Researcher: This site on a PaaI family thioesterase is mostly loops, mixing small hydrophobic patches with exposed backbone and scattered charges. How can a minibinder cover the greasy parts while satisfying the polar ones?

The target sequence is: MSAPAYAPLALASPFLDGRMALLTDGGSPRRFAIHVLASHCNAQGLAHGGFLATLSDVAAAYTLAPWLPDHARVLTTSLRIDYVAAVRAGDFLESVPDRLRLGRRSAVVTGAWLCGAAEVVLFSASFTQR

The 80-residue starting binder is: LFRKGETKEEKRELVRRLIRAYRVYLRNAKEVYPEEKYEEIKEHVEKMEEIYRRFMNGDDEAYEEFKRAYQEPPKDLFPR

Modelled complex:
Amino acid sequence: MSAPAYAPLALASPFLDGRMALLTDGGSPRRFAIHVLASHCNAQGLAHGGFLATLSDVAAAYTLAPWLPDHARVLTTSLRIDYVAAVRAGDFLESVPDRLRLGRRSAVVTGAWLCGAAEVVLFSASFTQR
Amino acid sequence: LFRKGETKEEKRELVRRLIRAYRVYLRNAKEVYPEEKYEEIKEHVEKMEEIYRRFMNGDDEAYEEFKRAYQEPPKDLFPR
Repeated sequence: MSAPAYAPLALASPFLDGRMALLTDGGSPRRFAIHVLASHCNAQGLAHGGFLATLSDVAAAYTLAPWLPDHARVLTTSLRIDYVAAVRAGDFLESVPDRLRLGRRSAVVTGAWLCGAAEVVLFSASFTQR
Repeated sequence: LFRKGETKEEKRELVRRLIRAYRVYLRNAKEVYPEEKYEEIKEHVEKMEEIYRRFMNGDDEAYEEFKRAYQEPPKDLFPR
């Protein structure tokens, strides 16, 4: 059986709405993907670290959604990003989840962004449930 | 994404957000793809817009049509 295709992810955040076109495969655990555009980059065509951090925070949070109660909200309490290779306009990034740990009101998500077969960004995010 | 037991208002909110996501993807697709592929994506988004309008105008069966079209887009339209 083939993997499901990516499809546009509905984003609720006003900060993100209209600013990025994130894709998801809807899996369990979910994968995410994005086309890196010039607007995500500095003048040299390198993706801003802040963009990649925002992307990682969003992906980590949406990874949690299937395991949260309906209407539950999470608040990021820490975010660590390791920038291990350059990301450029034109790159297609895909996330790969690594660990998901759920406590009573806390969670940790780790993963990576790949460009092709290469890991380019590693992320770890912690959350508390409101 | 799609749940069982959704209220009508929850369904309306979901499809509204998905349509916005399609619109953003289409806008960005112009920077990403050759014209032919861009037009294929545009055609699909226009189809999703039409189904969305029917649902929002009271055609309750359009919700299932929207869900199917989202889950089963034209072959190779979106990356795998």

Modeller: We can compare each variant with the template, the best design so far. All structures and binding changes here are computed, with no measurement to confirm them.

Researcher: What does N28L+R80V do to the binder?

Modeller: It is predicted to weaken binding greatly. Binder N28 rests against target L37, while R80 touches target A5 and hydrogen-bonds to the A3 backbone. The variant has no reliable pose, so contacts cannot show which edit matters.

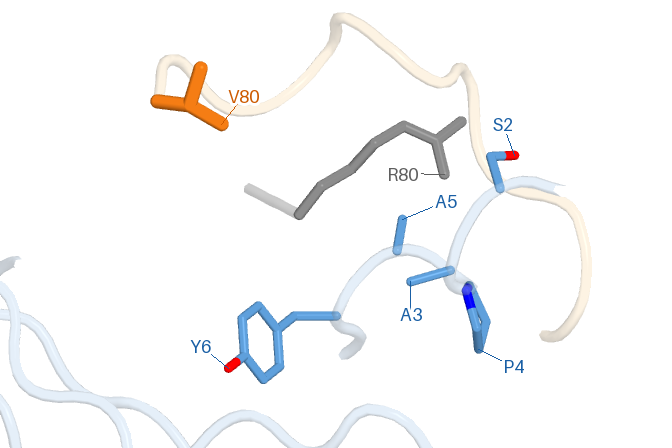
R80V overlaid on the template's pose near target A3 and A5, with the old side chain gray, the new orange and target residues blue. Dashes in these pictures mark polar contacts in a single prediction; the text goes by what most predictions agree on, which may be fewer bonds.

Researcher: And E10L+Y70H?

Modeller: Predicted affinity is higher, and this becomes the template. The contacts don't explain why: binder position 10 loses a glancing touch on target H71, and histidine 70 only grazes target A7 and P8, without tyrosine's hydrogen bond to the P8 backbone.

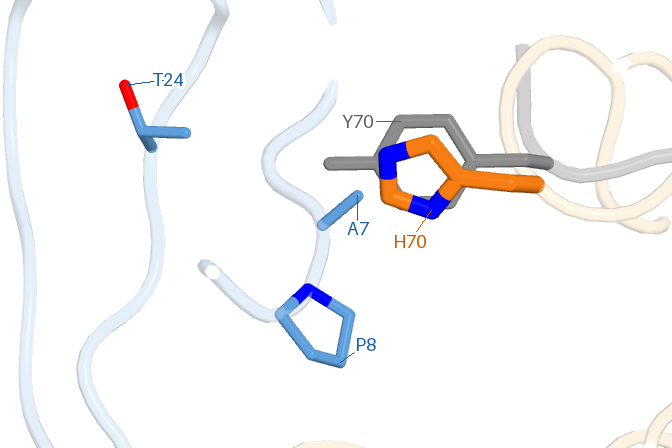
Y70H beside target A7, P8 and T24.

Researcher: What about L18I+E31A, in the first helix?

Modeller: That is predicted to impair binding severely. Isoleucine hardly reaches target A10, where leucine packs, and alanine gives up glutamate's contact with target L37. Binder P79 also loses its backbone hydrogen bond to target Y6. Either edit could be responsible.

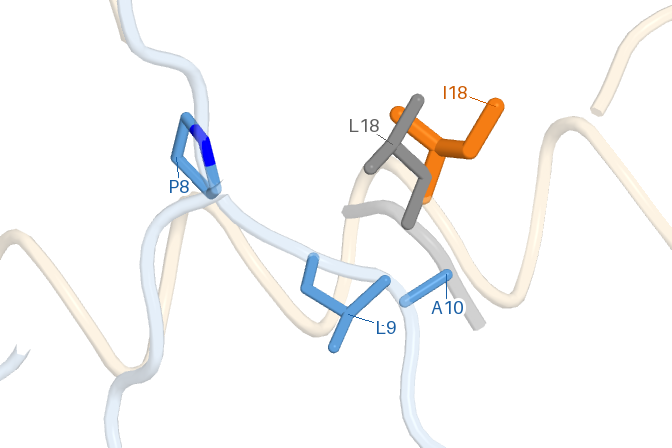
L18I beside target P8, L9 and A10.

Researcher: How does L1R+Y25M fare?

Modeller: It is predicted to bind more weakly. Methionine keeps tyrosine's packing against target P8, A21 and L23, but loses both packing and a hydrogen bond with target H35. The new arginine also brings positive charge near target R30. Both changes plausibly cost something.

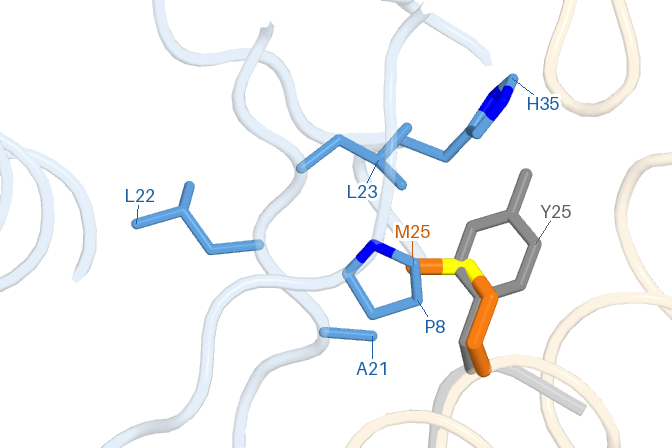
Y25M among target P8, A21, L23 and H35.

Researcher: And F78L+R80N, in the binder's tail?

Modeller: Predicted affinity is much lower, and the pose shifts. Phenylalanine spans target Y6 and P8, whereas the smaller leucine reaches only Y6. Asparagine loses arginine's contact with target A3. The tail may need more reach than this pair provides.

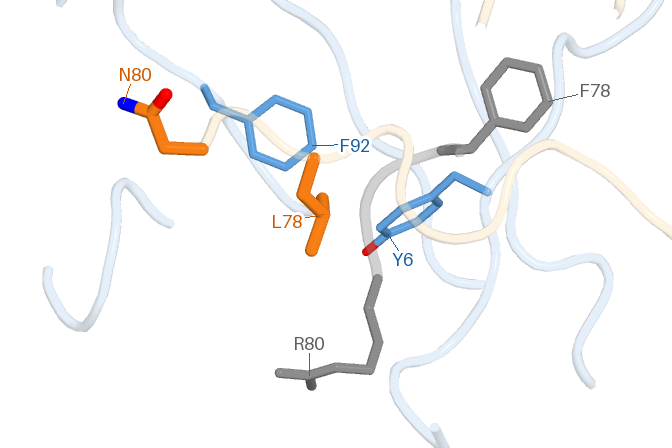
F78L+R80N near target Y6 and F92, with the old binder overlaid on the new pose.

Researcher: What happens with L1K+Y25K?

Modeller: The variant is predicted to bind far more weakly, with no dependable pose. Judging from the template, lysine 25 would bring charge into the largely hydrophobic patch that tyrosine covers, and lysine 1 might repel target R30.

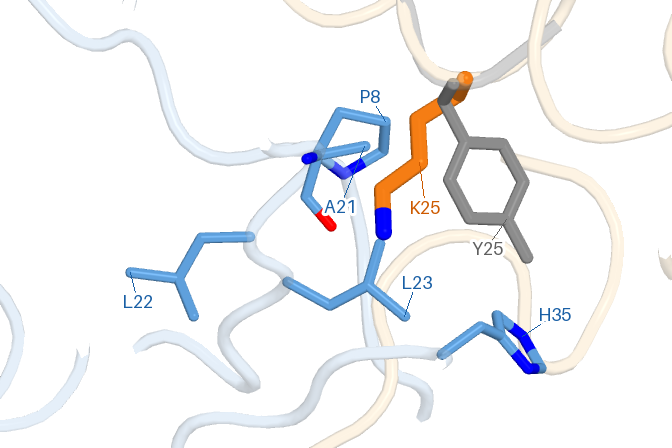
Y25K overlaid on the template's pose near target A21, L23 and H35.

Researcher: And L1Q+V24D?

Modeller: This pair is predicted to improve binding, and both edits enter the template. Where leucine only brushes target R30, glutamine lies against target L9 and hydrogen-bonds to the A10 backbone. Aspartate trades valine's packing on target G18 and A21 for a hydrogen bond to the G18 backbone. Satisfying exposed loop backbone probably helps, though neither edit is isolated.

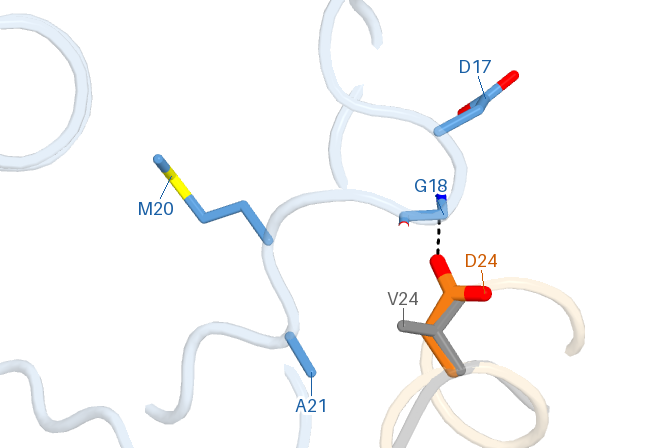
V24D beside target D17, G18 and A21.

Researcher: What does R20E+Y25W do?

Modeller: It is predicted to weaken binding sharply. Glutamate loses arginine's light touch on target D17 and may be repelled by it. Tryptophan meets target P8 and L23 but abandons A21 and H35, suggesting that an aromatic ring alone cannot replace tyrosine. Binder D24 and P79 also lose their hydrogen bonds to target backbone.

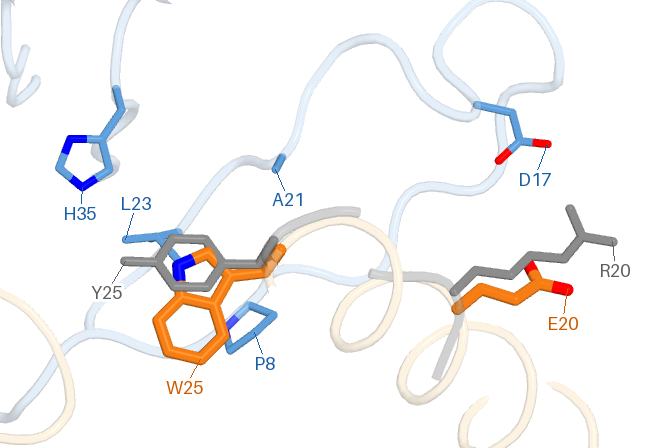
R20E+Y25W with target P8, D17, L23 and H35.

Researcher: How about R17K+P79T?

Modeller: Predicted affinity is essentially unchanged, so the template stays. Lysine only skims target A12, where arginine packs. Position 79 exchanges its backbone bond with target Y6, and packing on L23 and F92, for a bond from its backbone to target H35. Binder Q1, Y33 and H70 gain packing, so gains and losses may cancel.

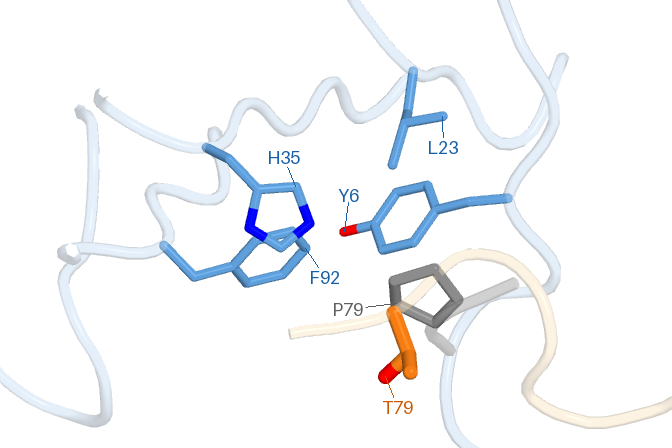
P79T among target Y6, L23, H35 and F92.

Researcher: And A21I+N28V?

Modeller: Those edits are predicted to impair binding greatly, and no trustworthy pose emerges. Binder A21 faces target P8, L9 and A10, where isoleucine may not fit, and binder N28 meets target L37. Both replacements are also beta-branched, which helices tend to disfavor.

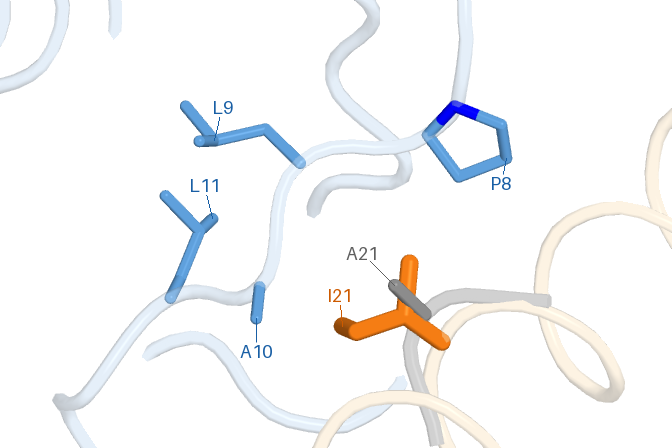
A21I overlaid on the template's pose beside target P8, L9 and A10.

Researcher: What about N28R+Y33A?

Modeller: Predicted affinity is far lower. The pose shifts, with position 28 leaving target L37 for A3 and A5, and alanine cannot make tyrosine's hydrogen bond to target H35. Binder Q1, R3 and D24 lose polar contacts too, suggesting a widespread disturbance.

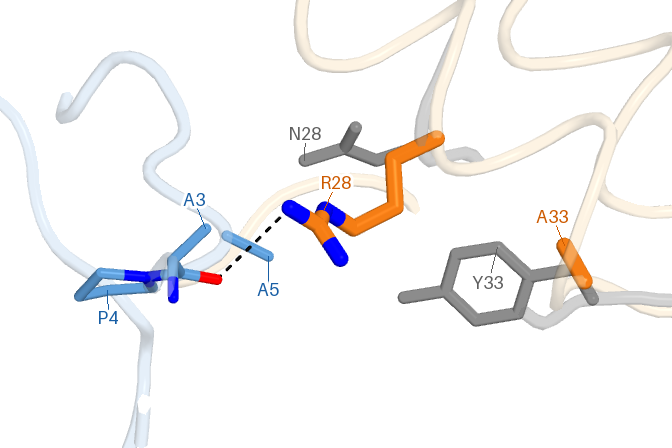
N28R+Y33A near target A3, P4 and A5, with the old binder overlaid on the new pose.

Researcher: And N28A+P79T?

Modeller: This variant is predicted to bind more tightly and becomes the template. Alanine, small and helix-favoring, keeps the contact with target L37. Position 79 again moves its backbone bond from target Y6 to H35, while binder Y33, H70 and F78 gain packing on target H35, P8 and L23, respectively. Since P79T makes little difference alongside R17K, N28A may contribute, but neither appears alone.

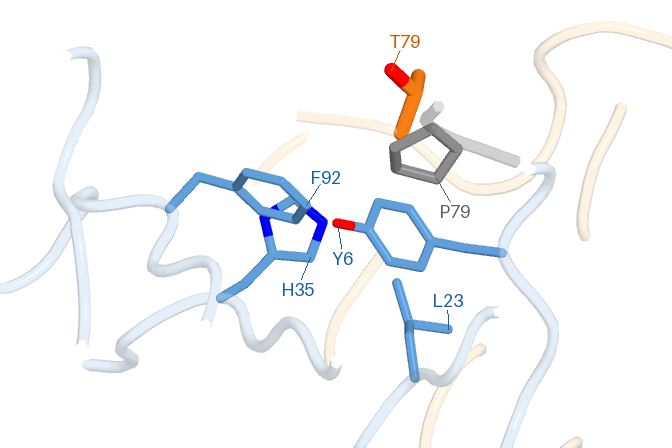
P79T with target Y6, L23, H35 and F92.

Researcher: What follows from L18Y+F78E?

Modeller: Much lower predicted affinity, in a different pose. Tyrosine 18 keeps target A10 and adds P8. Glutamate leaves phenylalanine's patch of target Y6, A7, P8 and L23, forming a salt bridge with target R73 and a backbone bond with V74. These apparently cannot make up for the lost hydrophobic cover.

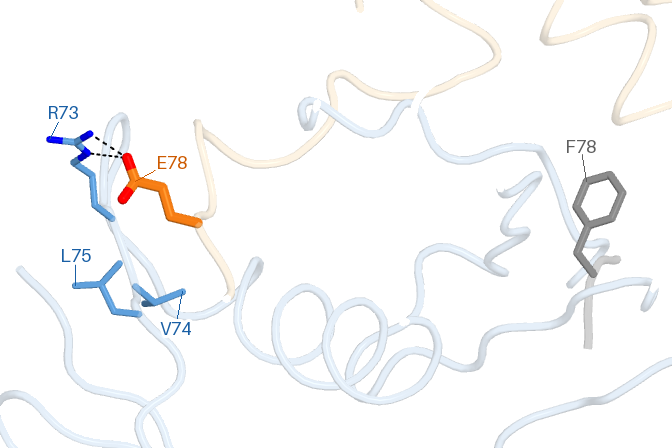
F78E near target R73 and V74, with the old binder overlaid on the new pose.

Researcher: And R3E+L18T?

Modeller: Binding is predicted to stay about the same, and the template is kept. The salt bridge from binder R3 to target D70 disappears, and threonine only grazes target A10, so both original contacts seem dispensable. That points tentatively to E31A as the trouble in L18I+E31A.

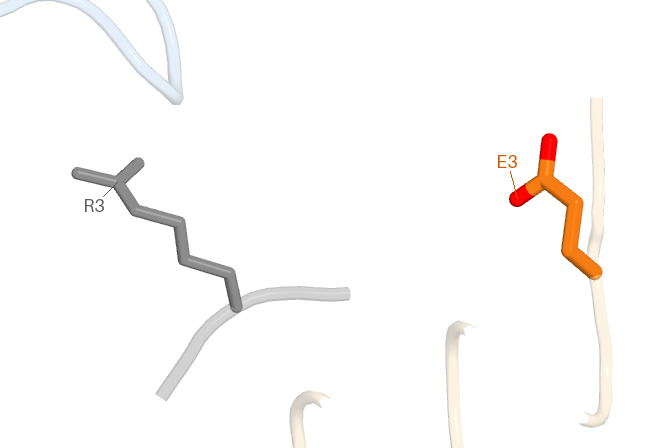
R3E with the old binder overlaid on the new pose and no target residue near enough to draw.

Researcher: How does E31G+R80Y fare?

Modeller: It is predicted to weaken binding markedly. Glycine drops the contact with target L37 and may loosen the helix. Tyrosine lies against target H35 and F92 but forfeits arginine's salt bridge with target E94. Binder D24 and T79 also lose their hydrogen bonds, and the two edits' effects cannot be separated.

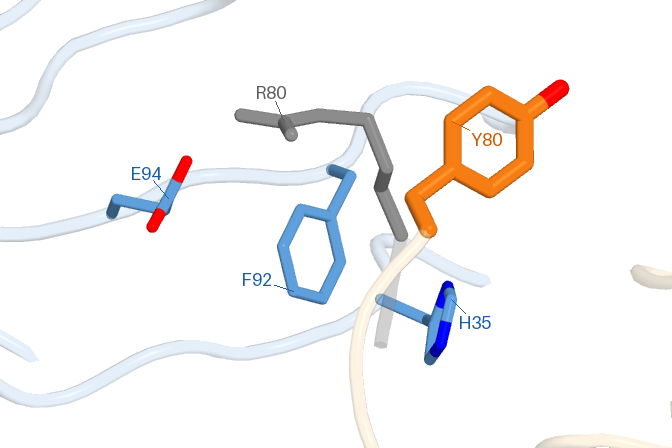
R80Y beside target H35, F92 and E94.

Researcher: What about A21L+H70F?

Modeller: That variant is predicted to bind much more weakly and has no credible pose. Both original side chains sit against target P8. As with A21I, crowding is a plausible cause, although phenylalanine could contribute.

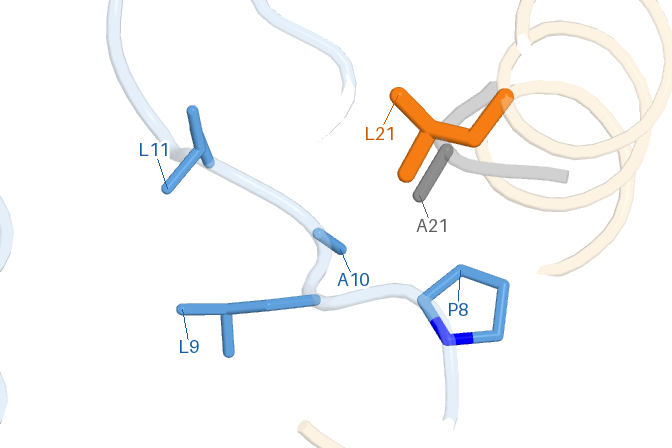
A21L overlaid on the template's pose near target P8, L9 and A10.

Researcher: Which design is best overall?

Modeller: The one carrying L1Q+E10L+V24D+N28A+Y70H+P79T. It is predicted to bind far more tightly than the start, with a confidently modelled interface.

Its sequence is: QFRKGETKELKRELVRRLIRAYRDYLRAAKEVYPEEKYEEIKEHVEKMEEIYRRFMNGDDEAYEEFKRAHQEPPKDLFTR

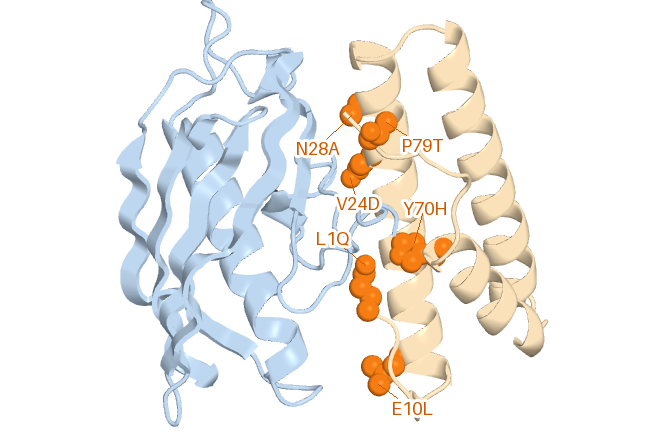
The final complex, with the target pale blue, the binder pale orange and side chains that differ from the start as orange spheres.

Researcher: So what does this target want from a binder?

Modeller: The predictions favor aromatic packing supported by hydrogen bonds, though paired edits make each assignment an inference. Binder Y25 covers target A21 and L23 and, like binder Y33, hydrogen-bonds to target H35, as does the backbone of binder T79. Binder F78 supplies a broad hydrophobic ring for target Y6, A7, P8 and L23.

They also favor polar side chains, Q1 and D24, for the target's loop backbone, and alanines at binder positions 21 and 28, against target P8 and L37. Binder E31 usefully reaches target L37, and binder R80 pairs with target E94. Binder positions 3 and 17 look more tolerant.

The predictions argue against adding bulk at binder positions 21 and 28, shortening 31, replacing R80, or giving up the aromatic residues at 25, 33 and 78, especially by putting charge at 25 or 78.